Researcher: The target is a sugar O-acyltransferase of the sialic acid O-acetyltransferase NeuD family, from the Terrabacteria group.

Target sequence: MKIIIIGGKGTAVNIADHIINAQRVHGQAIEFLGYAIDDPSLKDSINGHPIVCTTDKLHSIYGKYSDVKFIFSLYKPEKMIERVKLLKSYGIPQGKFHTFVHPTSYVSDHVKLGVGNAILSNCSINSNVSIGDYNIINSNVVIEHDSSIGNNNFIAATTCVGSSVEIKNGTFIGLNSSIREKTVIHNFSFVGIGSNVLNDVESGAVVYGNPAKERKK

Starting minibinder: GDDEDDEDLTEEQRYRRYLELFGPILNLESEVNRAMRREGPGPLSRRQRRRLRRLLRRISRNFKRMGLNNRRLRRNIREDIAEAREILR

Here is the predicted structure of the unmutated complex.
């Protein structure tokens, strides 16, 4: 399996490093080919790995290779809606996206995983969890049993998701958050760094703190 | 989230309603794509596959046109989602 990452900064570079580690240190049958990006200020490589094309040419050049797949990494807290729309705009078939799981992560045999996810190092994905498509689950995330994760979510490192939690679509969950069991995190909401979420979070809401409370605009 | 007239809502409430529609669209696209790729005794006929593709294209087009204030397009999208889910049953 050969991977091109859509993106070239921050999260994209970290996912690339995890793929390289998975191959080199853990013997996983995966290869990082390079980045697809549109930023003309970037040179021809990032950390010794090529920028292989612009995003608008990605599918036309690489879509024909059955062993080349993509991971989308371009999520940002205040731009989740725009970035989900960007992903859709590429017109790339869902089957061209790969779910990467770092070898150090535990994933129960009773987990359902979609396509295009990145599950980074030292995660625990517990029994009867379902995870949809295009999620980025950063290092040391725990997802407790019977929870469901929808599509296009970014879950930052060290977050603990309680049991029977529902995280819908397009959410951004900040570093080191705790989500109480049976909580619903609705579409396109934001949970700030270090939050302790005890109650449902409405669509588009921004919550912070311990206990987490909605921030007024 | 209900089907009340957009004129009675604040801008924030309209935005929230827009987001509550985008989530179901993403879920439906995922489910349809997964159903289209299944092998074996497939539940979907050739006609059903064509209808699902057409519904997804119409949903996508209407969502792009809808903005925050188009009650008619929002209703049309919800009806199309419902039809697609009926086919997937």

Modeller: All structures and effects on binding here are computed, not measured, and reflect how a structure prediction model judges the interface.

Researcher: Binder residue L19, in helix 2, rests against the target's I81, F188 and S203. What does L19D do?

Modeller: It ranks lower than the starting design, which remains the current lead. The binder cannot be placed reliably, so D19's contacts are unknown. A charged carboxylate probably suits the hydrophobic I81 and F188 less well than leucine.

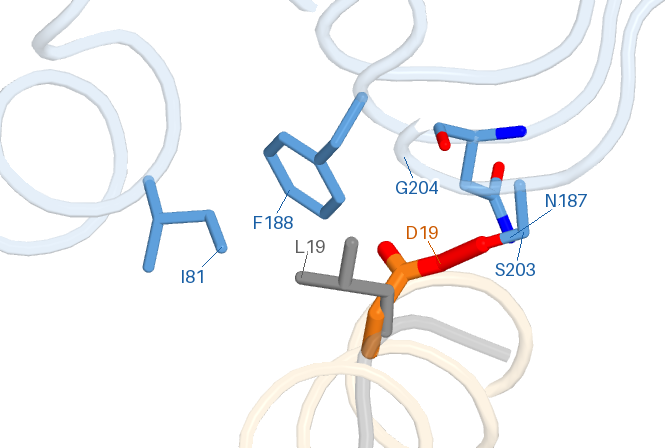
L19D, with the old side chain in gray, the new one in orange, and target residues including I81, F188 and S203 in blue. Dashes in these pictures mark polar contacts in a single prediction; only those that persist from model to model count as bonds in the text.

Researcher: Further along that helix, R34 forms a salt bridge with target D133. What about R34N?

Modeller: A weaker binder is expected, and its position on the target is uncertain. Asparagine is shorter and neutral, so losing the charge pair is a plausible cause.

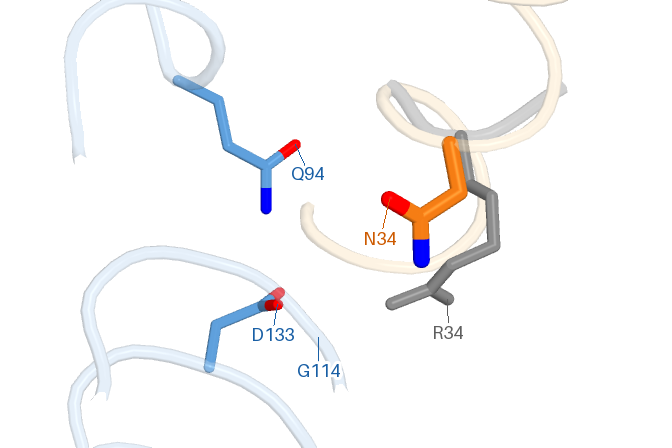
R34N beside target Q94, G114 and D133.

Researcher: L26H replaces a helix 2 leucine that leans on target V84. How does it fare?

Modeller: This design ranks lower, with no dependable bound structure. Histidine's polar ring may be a poor partner for valine's hydrocarbon surface.

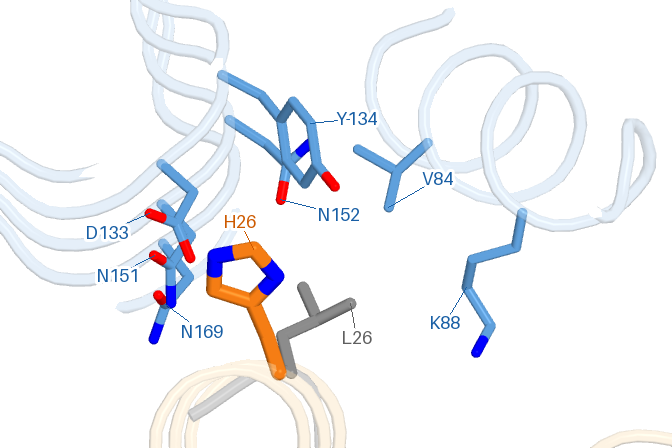
L26H overlaid on the earlier design's pose, near target V84, K88 and N169.

Researcher: Next door, binder N27 hydrogen-bonds to target N151 and N169. What happens with N27E?

Modeller: It is expected to bind more weakly, and its contacts are unresolved. An amide both donates and accepts hydrogen bonds, whereas the longer glutamate only accepts, which could disrupt that pairing.

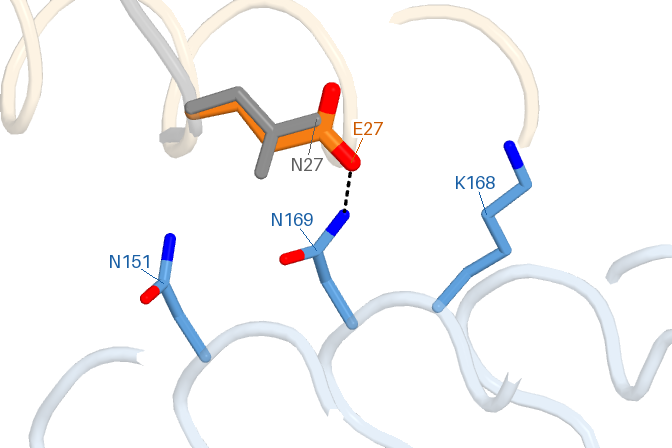
N27E with target N151, K168 and N169.

Researcher: Y18, also in helix 2, hydrogen-bonds to target K85. How does Y18F compare?

Modeller: It ranks below the current lead, and no clear binding mode emerges. Phenylalanine keeps the ring and lacks only the hydroxyl, suggesting that the bond to K85 matters.

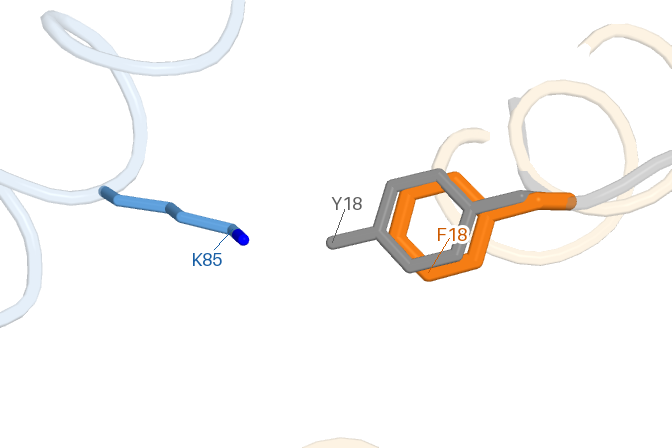
Y18F next to target K85.

Researcher: And Y18R, at the same position facing target K85?

Modeller: That is also expected to be a weaker binder, with uncertain placement. Arginine may repel the lysine and, like phenylalanine, offers it no side-chain hydrogen-bond acceptor.

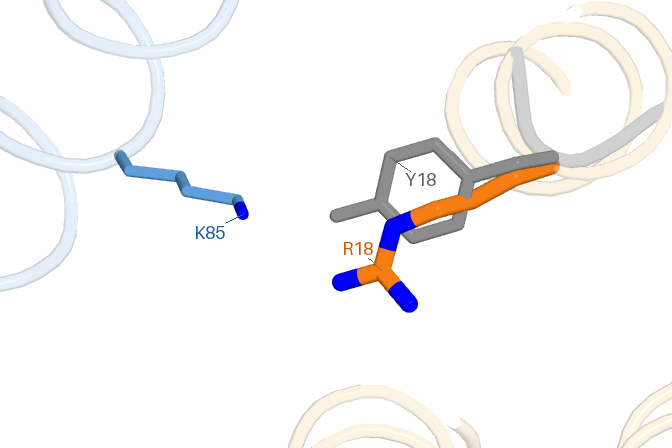
Y18R next to target K85.

Researcher: Early in helix 2, R16 lies against target S203 and hydrogen-bonds to its backbone. What does R16Y give?

Modeller: A lower-ranking design whose geometry is too doubtful to interpret. A rigid ring may not reach that backbone as long, flexible arginine does.

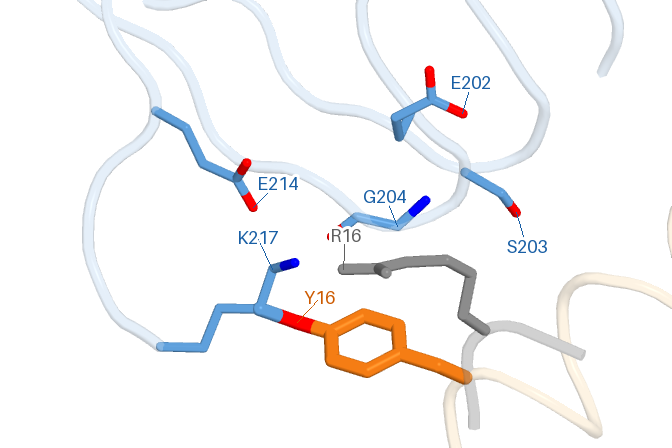
R16Y near target E202, S203 and E214.

Researcher: S30, in the same helix, hydrogen-bonds to target D133. What is the effect of S30Y?

Modeller: Weaker binding is predicted. Where the tyrosine settles is unclear, but it may be too bulky for a close polar contact made by serine.

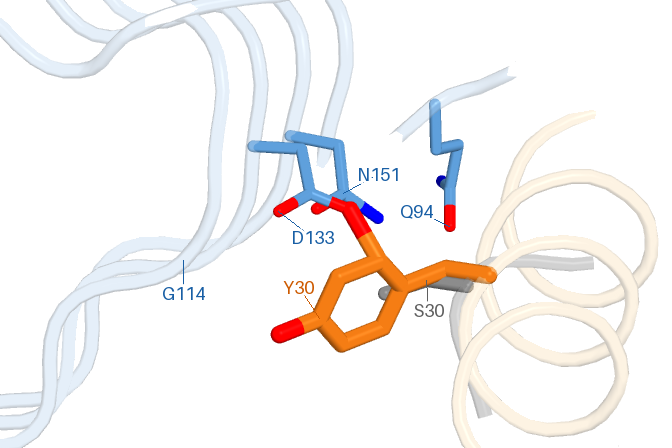
S30Y among target Q94, D133 and N151.

Researcher: In binder helix 3, F63 only grazes target K85. How does F63Y do?

Modeller: It ranks lower and yields no trustworthy complex. Such a faint original contact doesn't explain the cost of adding a hydroxyl.

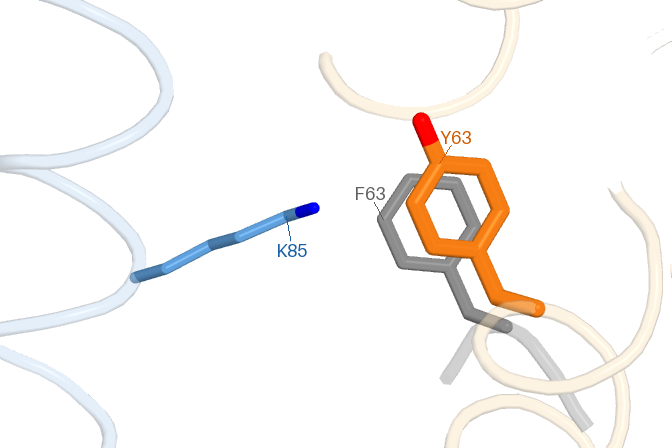
F63Y with target K85.

Researcher: Back in helix 2, E20 hydrogen-bonds to target N187 and S203 and sits against the latter. What about E20R?

Modeller: The design is expected to be a weaker binder, and its interface is undefined. Swapping a negative acceptor for a positive donor could upset those bonds or the local charge balance.

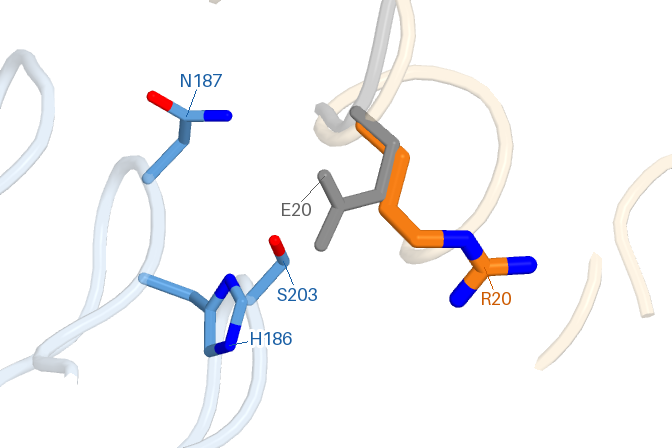
E20R beside target H186, N187 and S203.

Researcher: N33, late in that helix, touches target Q94. Where does N33D land?

Modeller: Lower in the ranking, without a reliable fit to the target. Aspartate is nearly the same shape, so the added charge or lost amide is the likelier cause.

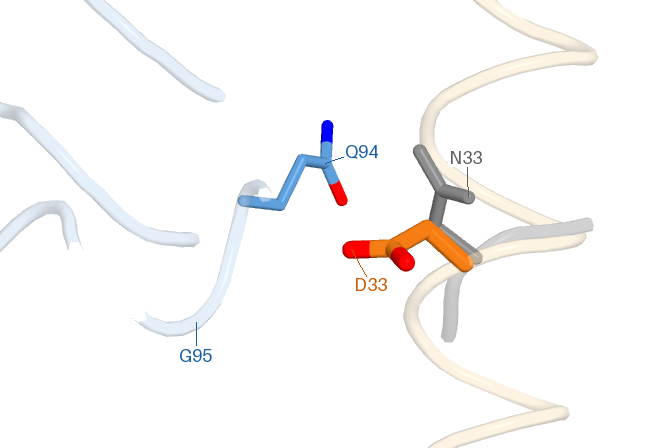
N33D near target Q94 and G95.

Researcher: L26Y returns to the binder leucine that contacts target V84. What does tyrosine do there?

Modeller: It is expected to weaken binding, and its contacts cannot be assigned. Together with L26H, this suggests the site prefers an aliphatic side chain to a ring bearing polar atoms.

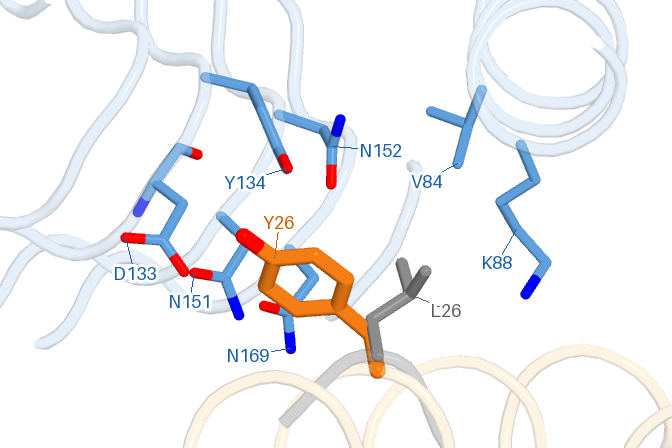
L26Y superimposed on the earlier design's pose, with target V84, K88 and N169.

Researcher: F22, in helix 2, nestles among target I81, V84, K85, K88 and F188. What follows from F22A?

Modeller: It ranks lower than the current lead. The bound arrangement is uncertain, but alanine's methyl group presumably leaves much of that nonpolar surface uncovered.

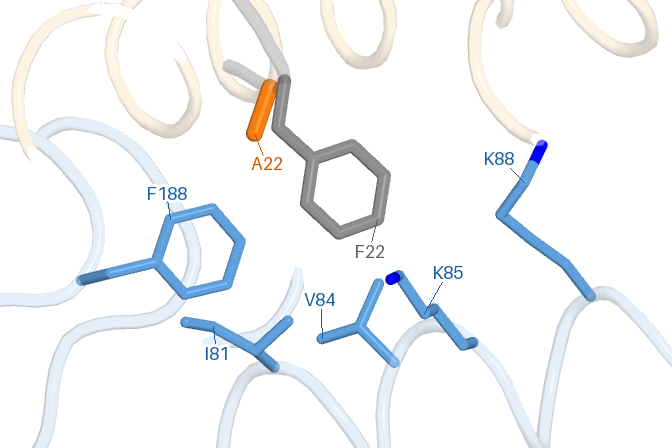
F22A laid onto the earlier design's pose, amid target I81, V84, K85, K88 and F188.

Researcher: R16S revisits the binder arginine that touches target S203 and hydrogen-bonds to its backbone. How does serine compare?

Modeller: A weaker binder is expected, so the unchanged starting design is still the current lead. The new contacts cannot be pinned down. Like tyrosine, serine lacks arginine's flexible reach and positive charge, either of which may matter here.

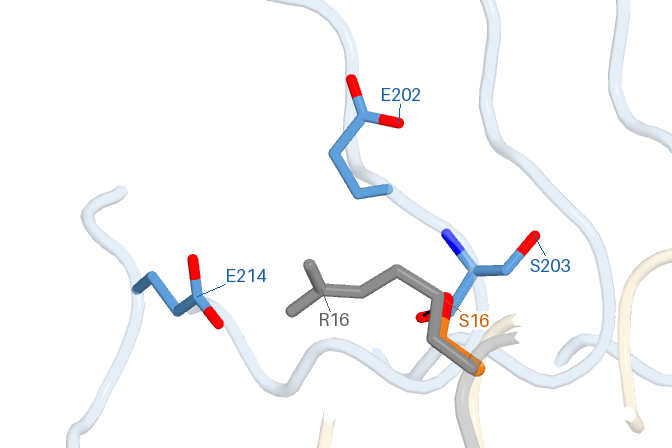
R16S near target E202, S203 and E214.

Researcher: K64, in binder helix 3, has no consistent contact with the target. What does K64E do?

Modeller: It ranks far higher and becomes the current lead. E64 has no consistent contact either, but helix 2 gains some: the backbone of G23 hydrogen-bonds to target N169, and L26 now touches N169 too. Meanwhile, binder E20 loses its hydrogen bond to target N187. The substitution seems to act indirectly. Helix 3 is rich in positive residues, so glutamate might ease repulsion within the binder and steady its fold.

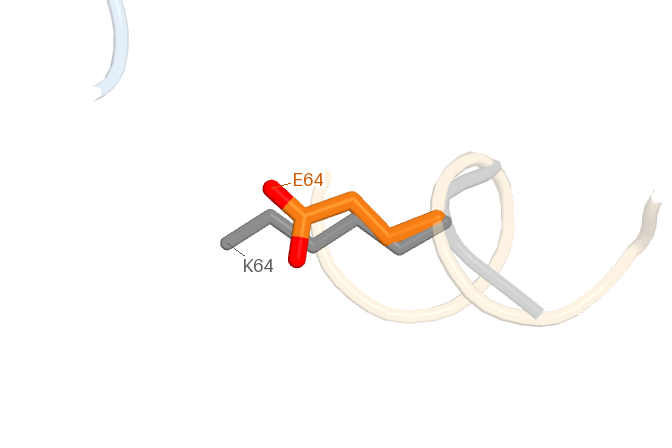
K64E, with no target residue close enough to be drawn.

Researcher: P24, in binder helix 2, just brushes target N187. What happens when P24T is added to K64E?

Modeller: The result is expected to be a much stronger binder and takes over as the current lead. T24 makes no lasting target contact, so direct interactions don't explain the gain. Proline lacks the backbone NH that a regular helix uses for hydrogen bonding, and replacing it may help helix 2 present its binding face.

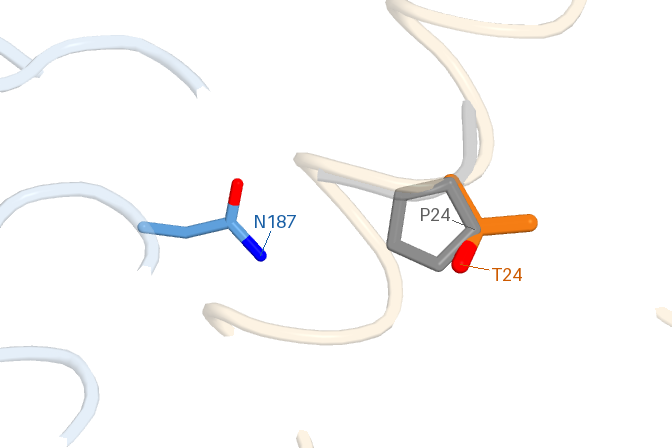
P24T near target N187.

Researcher: N76, in binder helix 4, has no regular partner on the target. How does N76R compare with the current lead?

Modeller: It ranks about the same, and the substitution is not kept. R76 finds no regular partner either, which probably accounts for the lack of effect.

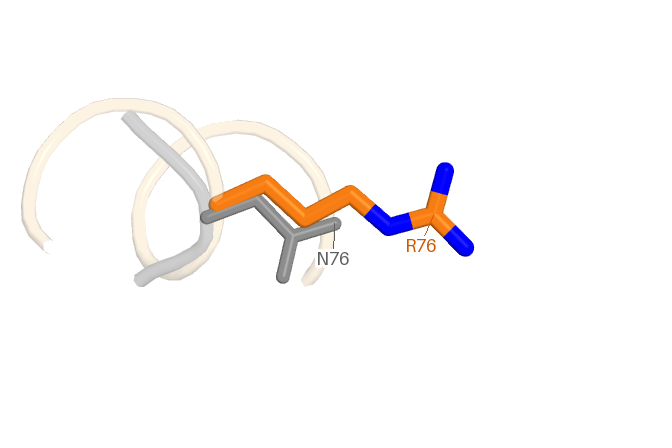
N76R, with no target residue near enough to show.

Researcher: Which design is best overall?

Modeller: K64E/P24T, which ranks far higher than the start and has a confidently predicted interface.

Final sequence: GDDEDDEDLTEEQRYRRYLELFGTILNLESEVNRAMRREGPGPLSRRQRRRLRRLLRRISRNFERMGLNNRRLRRNIREDIAEAREILR

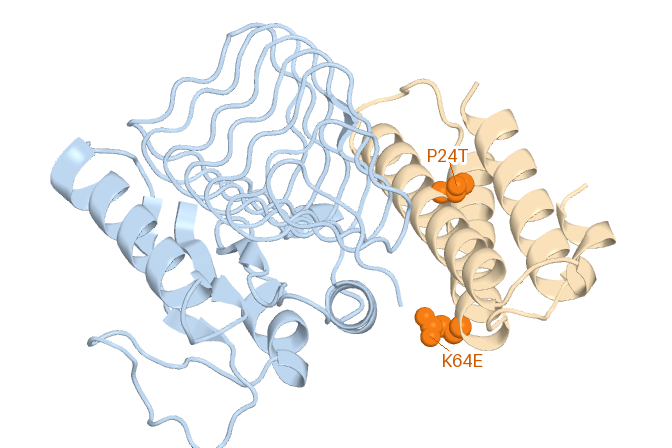
The whole final complex, with the target pale blue, the binder pale orange and the side chains changed by K64E/P24T as orange spheres.

Researcher: What does this target want from a binder?

Modeller: The predictions favor one helix with a hydrophobic center and polar flanks. Binder Y15, L19, F22 and L26 cover target I81, V84 and F188, with a large aromatic preferred at 22 and leucine at 19 and 26. Around them, binder Y18 offers a hydroxyl to target K85, N27 an amide to N151 and N169, and S30 a small hydroxyl side chain to D133. Binder E29 pairs with target K88, G23's backbone bonds to N169, and neutral N33 meets Q94, as does R37. Positions 15, 23, 29 and 37 are never varied, so their importance is inferred from contacts alone.

The predictions disfavor a negative charge at binder positions 19, 27 or 33, polar rings at 26, shrinking 22, enlarging 30 and losing the tyrosine at 18. They also favor keeping R16, E20, R34 and F63 in the starting design, although none is among the final design's steady contacts. Since all the lower-ranking designs dock uncertainly, those explanations remain tentative.

Beyond the contact face, the predictions favor glutamate over lysine at 64 and threonine over proline at 24, possibly because both support the helix that carries the interface.